# Side-chain swaps in a minibinder for a hemerythrin-like protein

A methionine lies on one of the target's helices, its flexible, greasy side chain surrounded by residues of the starting binder. The target is a hemerythrin-like domain-containing protein from Rhodospirillales, and the binder is a 64-residue miniprotein. All structures and binding effects here are computed by a model, not measured.

Target sequence: MFTISSKIGQLLHQDHVQAIALLQKLEQFLIAQTSKRPPDVANDAVKALLKDVAYIIDDEITRHFGFEEGHLFPALAEAGETGMTTFLAHEHGMIRPVAQELGALARTAMQEGFTPDSWKQFHSLGLEMVEREIFHIQKEEMGLLSAISALLDPMTDAELAMKFSES

Starting binder: MEVEELEKFFEKFEKDKEKMLRRARRRAKETGDLEQVPIRAQNLKEFREFMLELIEILKKKEKQ

Predicted structure:
Amino acid sequence: MFTISSKIGQLLHQDHVQAIALLQKLEQFLIAQTSKRPPDVANDAVKALLKDVAYIIDDEITRHFGFEEGHLFPALAEAGETGMTTFLAHEHGMIRPVAQELGALARTAMQEGFTPDSWKQFHSLGLEMVEREIFHIQKEEMGLLSAISALLDPMTDAELAMKFSES
Amino acid sequence: MEVEELEKFFEKFEKDKEKMLRRARRRAKETGDLEQVPIRAQNLKEFREFMLELIEILKKKEKQ
Repeated sequence: MFTISSKIGQLLHQDHVQAIALLQKLEQFLIAQTSKRPPDVANDAVKALLKDVAYIIDDEITRHFGFEEGHLFPALAEAGETGMTTFLAHEHGMIRPVAQELGALARTAMQEGFTPDSWKQFHSLGLEMVEREIFHIQKEEMGLLSAISALLDPMTDAELAMKFSES
Repeated sequence: MEVEELEKFFEKFEKDKEKMLRRARRRAKETGDLEQVPIRAQNLKEFREFMLELIEILKKKEKQ
């Protein structure tokens, strides 16, 4: 259990908690299904999950990663931390296209349902998304939030928290 | 994070790693999506390496 003393660290942690909850819900849905048999998109639970994937996951990735790359990582680089943030930014580049394609598949499925091929693709990308993002979030929780607390002064922390809240 | 907390988490991770791989293999068989296994294996390897590097960094800072 880790203590988060910074304002920006607490806000990032809130995003991570919400993202993990959604990713776990997606994971449970996918492991309950075979990749061969599409679910019925008329089912209310399936519709709700597809909406979350179509609009929340992609937006969260774009907003969260964009803030980190545009504001947080540069601030940490000025404070002397470059190795971890370079590694995390590289992972963003691997995760972002998976999230975008998964969102596009979800949006199409909400309107037209799944074909066997689109379901197989969604199932595979969905499990990949869950796997990559959960492990990525854990690295941020362990290393990035600690670096924020250790390296960023209170003025920088407050400025970053304000920018994150506007994003 | 204190280095002792991270080391404790790392020890638990090492203990749980085989279980996580077995779980991925079981789920791949049940779902028909075999790509879960190599993705999990690579992620576990990279996460292990990340934690070891972070532990090394934190131990150096405690000595300074």

That methionine is the target's Met142. With Phe135, Met84 and Phe87 it offers nonpolar surface, bordered by the charged Glu91, Glu131 and Lys139. The binder covers this site mainly with its second helix. Each design is made from, and compared with, the best so far, called the template.

## D33T and Q36V

With D33T and Q36V together, the binder is predicted to bind more weakly. Its loop residue Asp33 hydrogen-bonds to the target's His123 and the backbone of Ser124, whereas Thr33 only rests against Leu127. Val36 keeps the Leu127 contact and adds Glu131, but the binder's Thr31 loses its hydrogen bonds to Ser35. Lost polar anchoring may be the cost, though neither swap is tested alone.

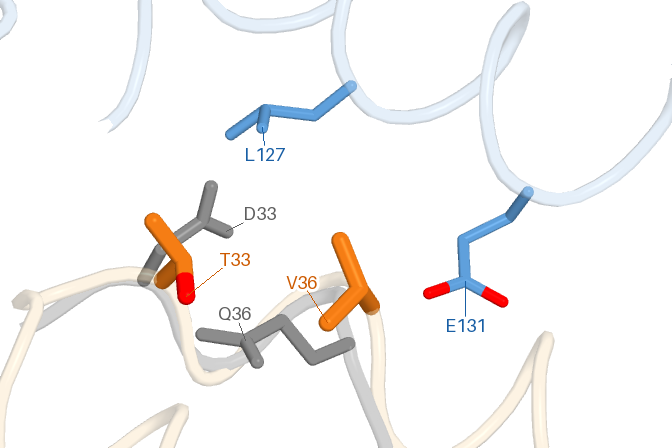
D33T and Q36V near Leu127 and Glu131, with the old binder laid onto the new pose; old side chains are gray, new ones orange and target residues blue. Only one of the repeated predictions is pictured each time, with dashes for its possible hydrogen bonds; some don't hold up in repeat predictions, and the text doesn't count them.

## M1H

M1H is predicted to bind much more weakly. The binder's Met1 lies against the target's Phe2 and Met142, and its backbone hydrogen-bonds to Ser146. Histidine holds no steady contact, suggesting that this patch prefers a flexible, nonpolar chain.

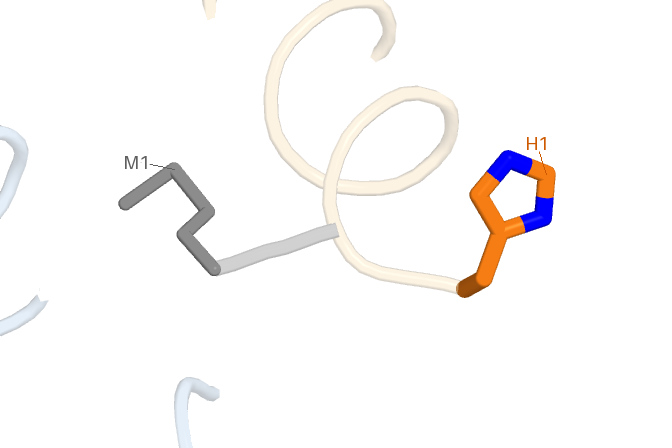
M1H, with the old binder laid onto the new pose and no target residue close enough to draw.

## L6F

Weaker binding is predicted for L6F, in the first helix. Leu6 only grazes the target's Met142, while phenylalanine reaches both Met142 and Phe2. However, the binder's Met1 loses its own contact with Met142, so the ring may simply displace a useful neighbor.

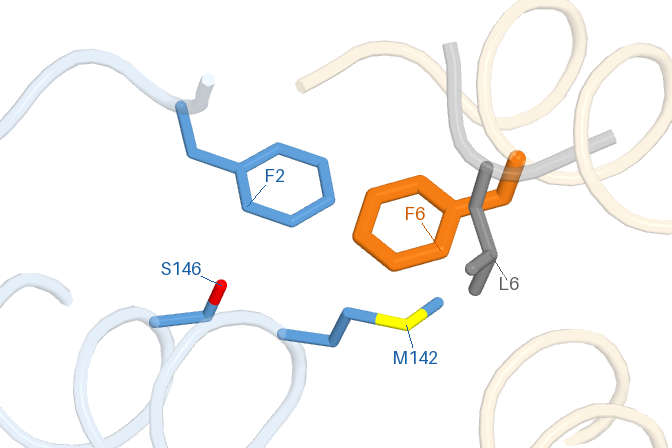
L6F beside the target's Phe2, Met142 and Ser146.

## F47H

F47H is expected to bind far more weakly. Phe47, on the second helix, nestles among the target's Phe135, Gln138, Lys139 and Met142. With histidine, the model cannot place the binder reliably. A rigid, polar ring may fit this spot poorly.

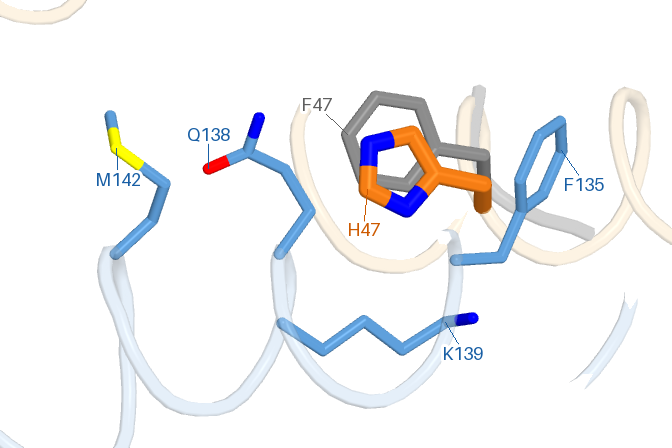
F47H among the target's Phe135, Gln138, Lys139 and Met142.

## L21M

The L21M design is predicted to bind more tightly and becomes the template. Neither residue makes steady contact with the target from this first-helix position, so the contacts do not explain the gain.

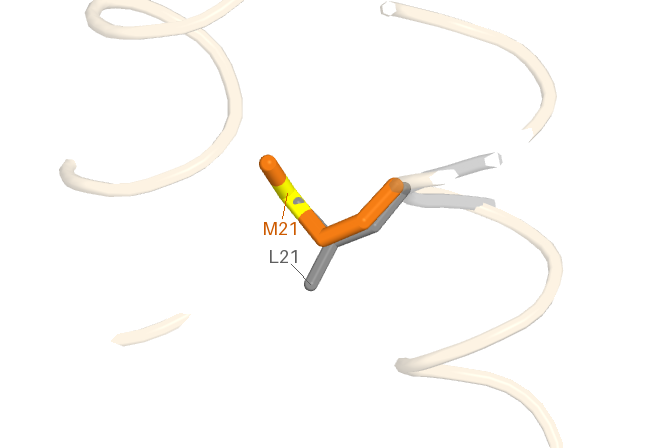
L21M, with no target residue close enough to draw.

## F9S

For F9S, the prediction is weaker binding. Phe9, in the first helix, leans on the target's Met142. Serine merely brushes Met142 and Ser146, and the binder sits differently. That shift may matter more than the missing ring.

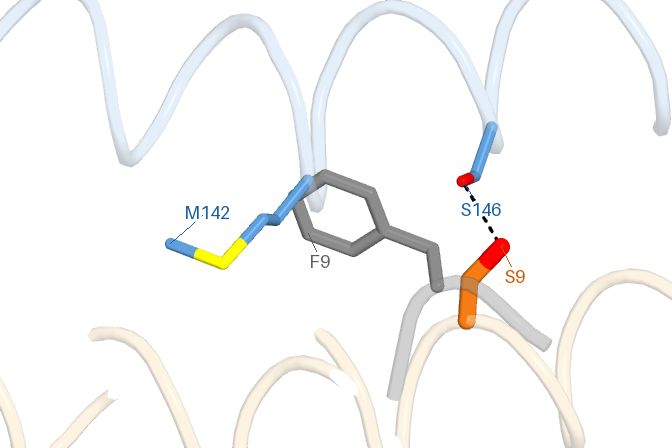
F9S near the target's Met142 and Ser146, with the old binder laid onto the new pose.

## E46S and F47M

Combining E46S and F47M gives a design predicted to bind more tightly, and both swaps enter the template. The binder's Glu46 puts a negative charge close to the target's Glu91. Serine removes that likely repulsion and hydrogen-bonds to Glu91 and Lys139. Met47 keeps the partners Phe47 had, and the binder's Phe50 now reaches Met142. The charge relief is a plausible explanation, but the swaps' contributions cannot be separated.

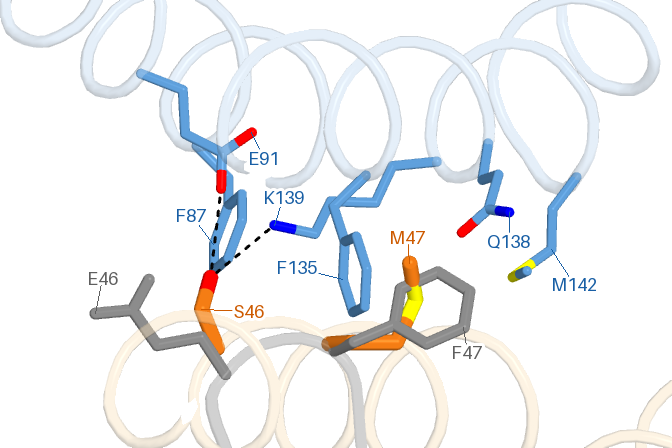
E46S and F47M with the target's Phe87, Glu91, Phe135, Gln138, Lys139 and Met142.

## F9A

F9A is predicted to bind about as well as the template, which stays. Alanine gives up the contact with the target's Met142, so the ring appears dispensable here. Serine's earlier penalty might reflect its polarity or lower helix propensity, although the template has also changed since then.

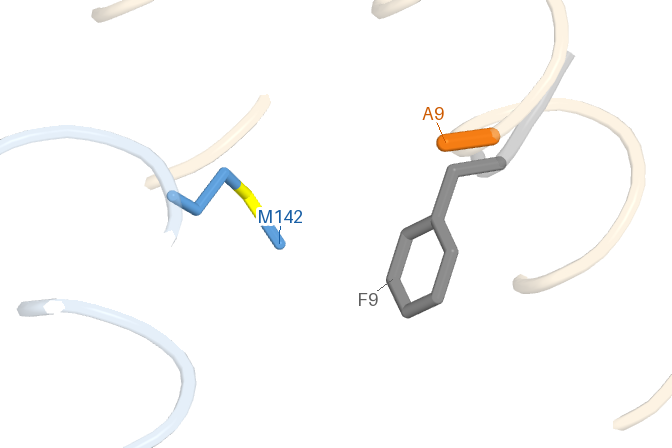
F9A near the target's Met142.

## L44F

Much weaker binding is predicted with L44F. Leu44, on the second helix, sits against the target's Phe135. The larger phenylalanine hardly reaches that ring, and the binder's Phe50 loses Met142. The added bulk probably disturbs how the helix settles.

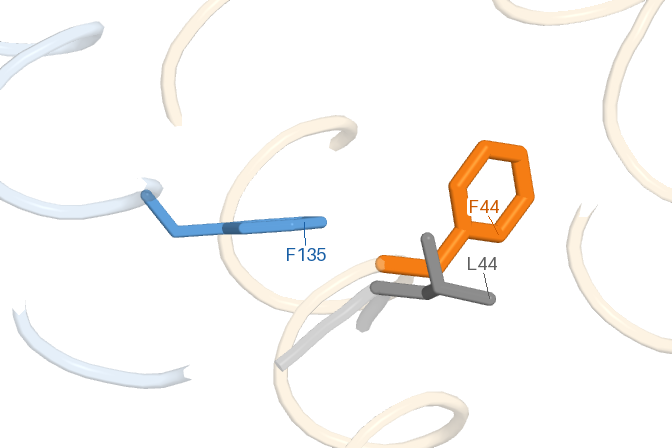
L44F beside the target's Phe135.

## E5M

E5M leaves predicted binding essentially unchanged and is not kept. Glu5, in the first helix, only skims the target's own Met1, and methionine finds no steady partner. A greasy chain presumably gains little without a surface to cover.

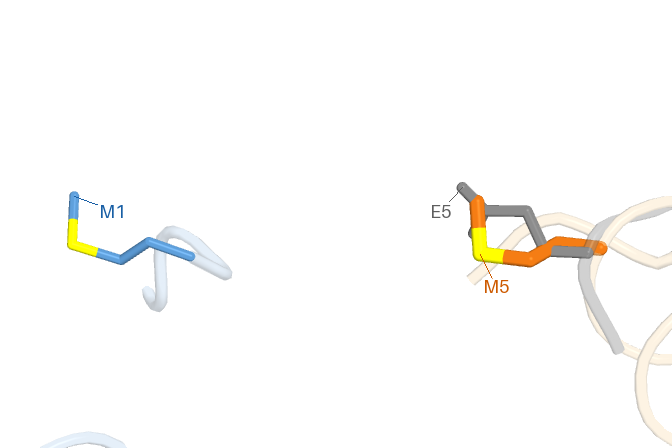
E5M near the target's Met1.

## N43Q

With N43Q, the binder is predicted to bind more tightly, making this the new template. Asn43, on the second helix, hydrogen-bonds to the side chain and backbone of the target's Glu131. Glutamine, one methylene longer, gives up those bonds but still lies against Glu131 and Phe135, and now reaches Arg132. The broader fit seems to outweigh the lost bonds, even as the binder's Met20 eases away from Phe135.

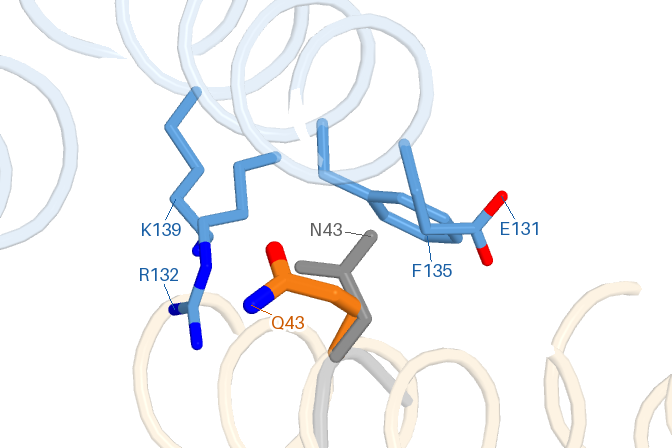
N43Q with the target's Glu131, Arg132, Phe135 and Lys139.

## K61R

K61R makes no real difference to predicted binding and is set aside. Lys61, near the binder's C-terminus, has no steady partner. Arginine forms a salt bridge with the target's Glu81 and touches Ala147 and Ala150, but the binder's Met1 loses its hydrogen bond to Ser146. These changes may cancel, and exposed salt bridges often contribute little.

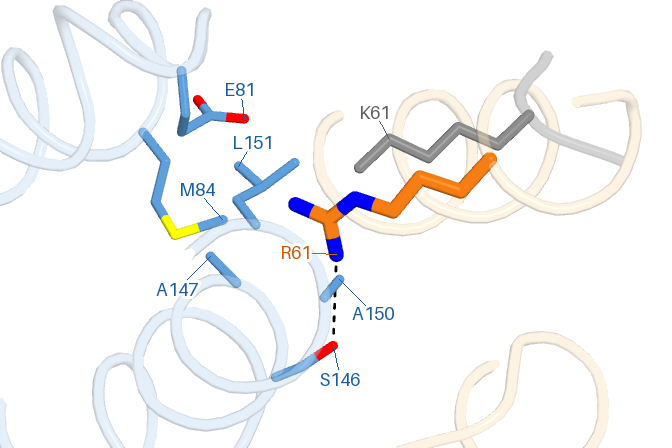
K61R with the target's Glu81, Met84, Ser146, Ala147, Ala150 and Leu151.

## S46P and L54F

Together, S46P and L54F are predicted to bind far more weakly. In the template, Ser46 bonds to the target's Glu91 and Lys139, and Leu54 lies over Met142 and Gly143. The new design has no trustworthy bound structure. Proline lacks the hydroxyl and tends to break helices, while phenylalanine could crowd a close fit; either or both may be responsible.

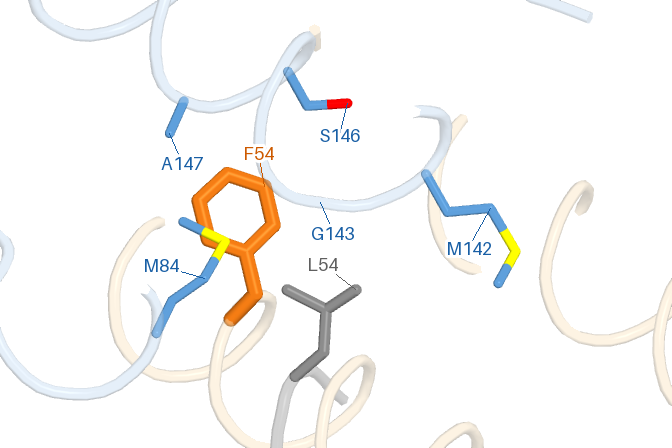
L54F with the target's Met84, Met142, Gly143, Ser146 and Ala147.

## F50D

The F50D design is expected to bind much more weakly. Phe50, on the second helix, spans the target's Met84, Phe87, Lys139 and Met142. With aspartate, the binder's placement becomes uncertain. Burying a short, charged group against this largely nonpolar surface is probably costly, even with a lysine nearby.

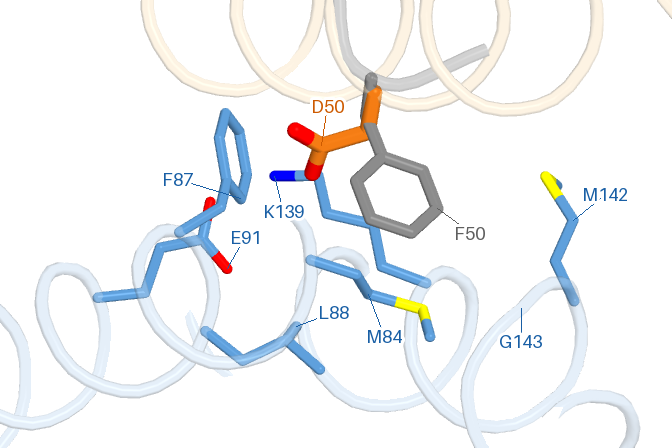
F50D laid onto the earlier design's pose, with the target's Met84, Phe87, Leu88, Glu91, Lys139, Met142 and Gly143.

## K60R

Predicted binding holds level with K60R, and the template stays. Neither side chain engages the target steadily from this end of the second helix, and the charge is conserved.

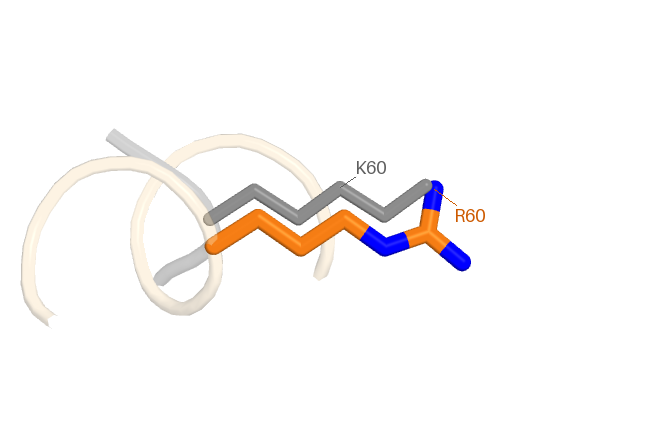
K60R, with no target residue close enough to draw.

## M20L

M20L is predicted to bind much as the template does and is not adopted. By now the first helix's Met20 only grazes the target's Phe135, so leucine has little to lose by missing it.

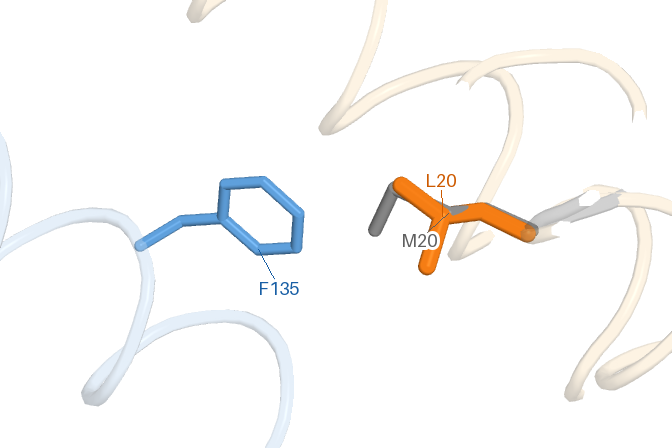
M20L near the target's Phe135.

## M47K

For M47K, predicted binding is about the same, so methionine stays. Lysine keeps the contact with the target's Phe135 and hydrogen-bonds to Gln138, but lets go of Lys139 and Met142. Its flexible hydrocarbon stem may stand in for methionine while its tip finds a polar partner, a compromise that histidine's short, rigid ring may not manage.

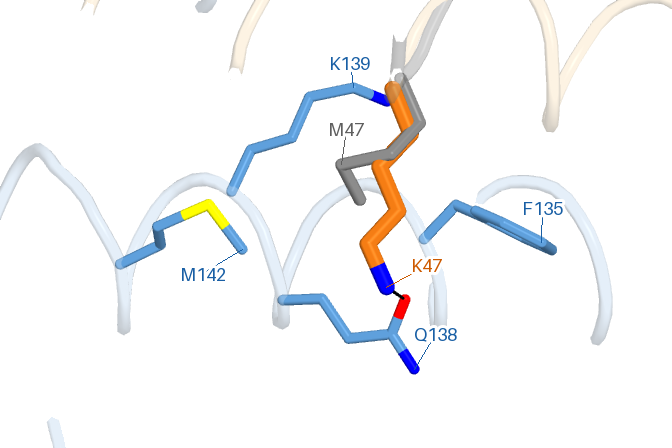
M47K among the target's Phe135, Gln138, Lys139 and Met142.

## The resulting binder

The best design carries L21M, N43Q, E46S and F47M. It is predicted to bind much more tightly than the starting binder, with a confidently modelled interface.

Final sequence: MEVEELEKFFEKFEKDKEKMMRRARRRAKETGDLEQVPIRAQQLKSMREFMLELIEILKKKEKQ

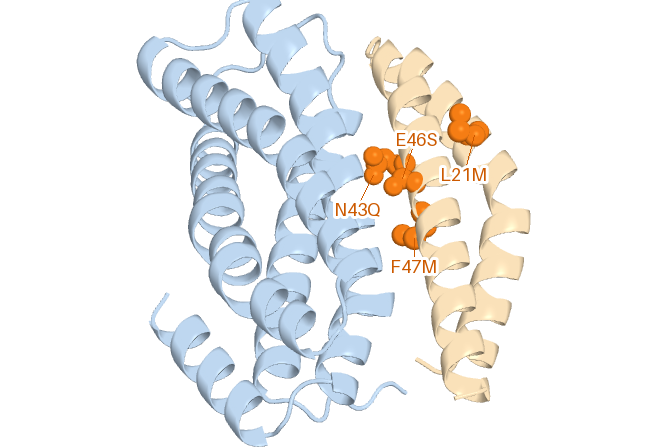
The final complex, with the target pale blue, the binder pale orange and the side chains that differ from the start as orange spheres.

## What this target wants

The predictions favor a helix that lays well-fitted nonpolar side chains across the target's Phe135, Met142, Met84 and Phe87. On the binder, that means Leu44, Phe50 and probably Leu54, with Met1 also covering Met142. Position 47 accepts phenylalanine, methionine or lysine, all able to present hydrocarbon to Phe135.

Along the polar border, the predictions favor Gln43 reaching the target's Arg132 and, in combination with Met47, a small, neutral Ser46 between Glu91 and Lys139. The binder's Asp33 loop is probably worth preserving, and Met21 is favored for reasons the contacts leave open. Positions 5, 20, 60 and 61 tolerate the swaps tried.

The predictions argue against histidine at 1 or 47, phenylalanine at 6 or 44, serine at 9, aspartate at 50, and Pro46 paired with Phe54. A negative charge facing the target's Glu91 is probably also best avoided.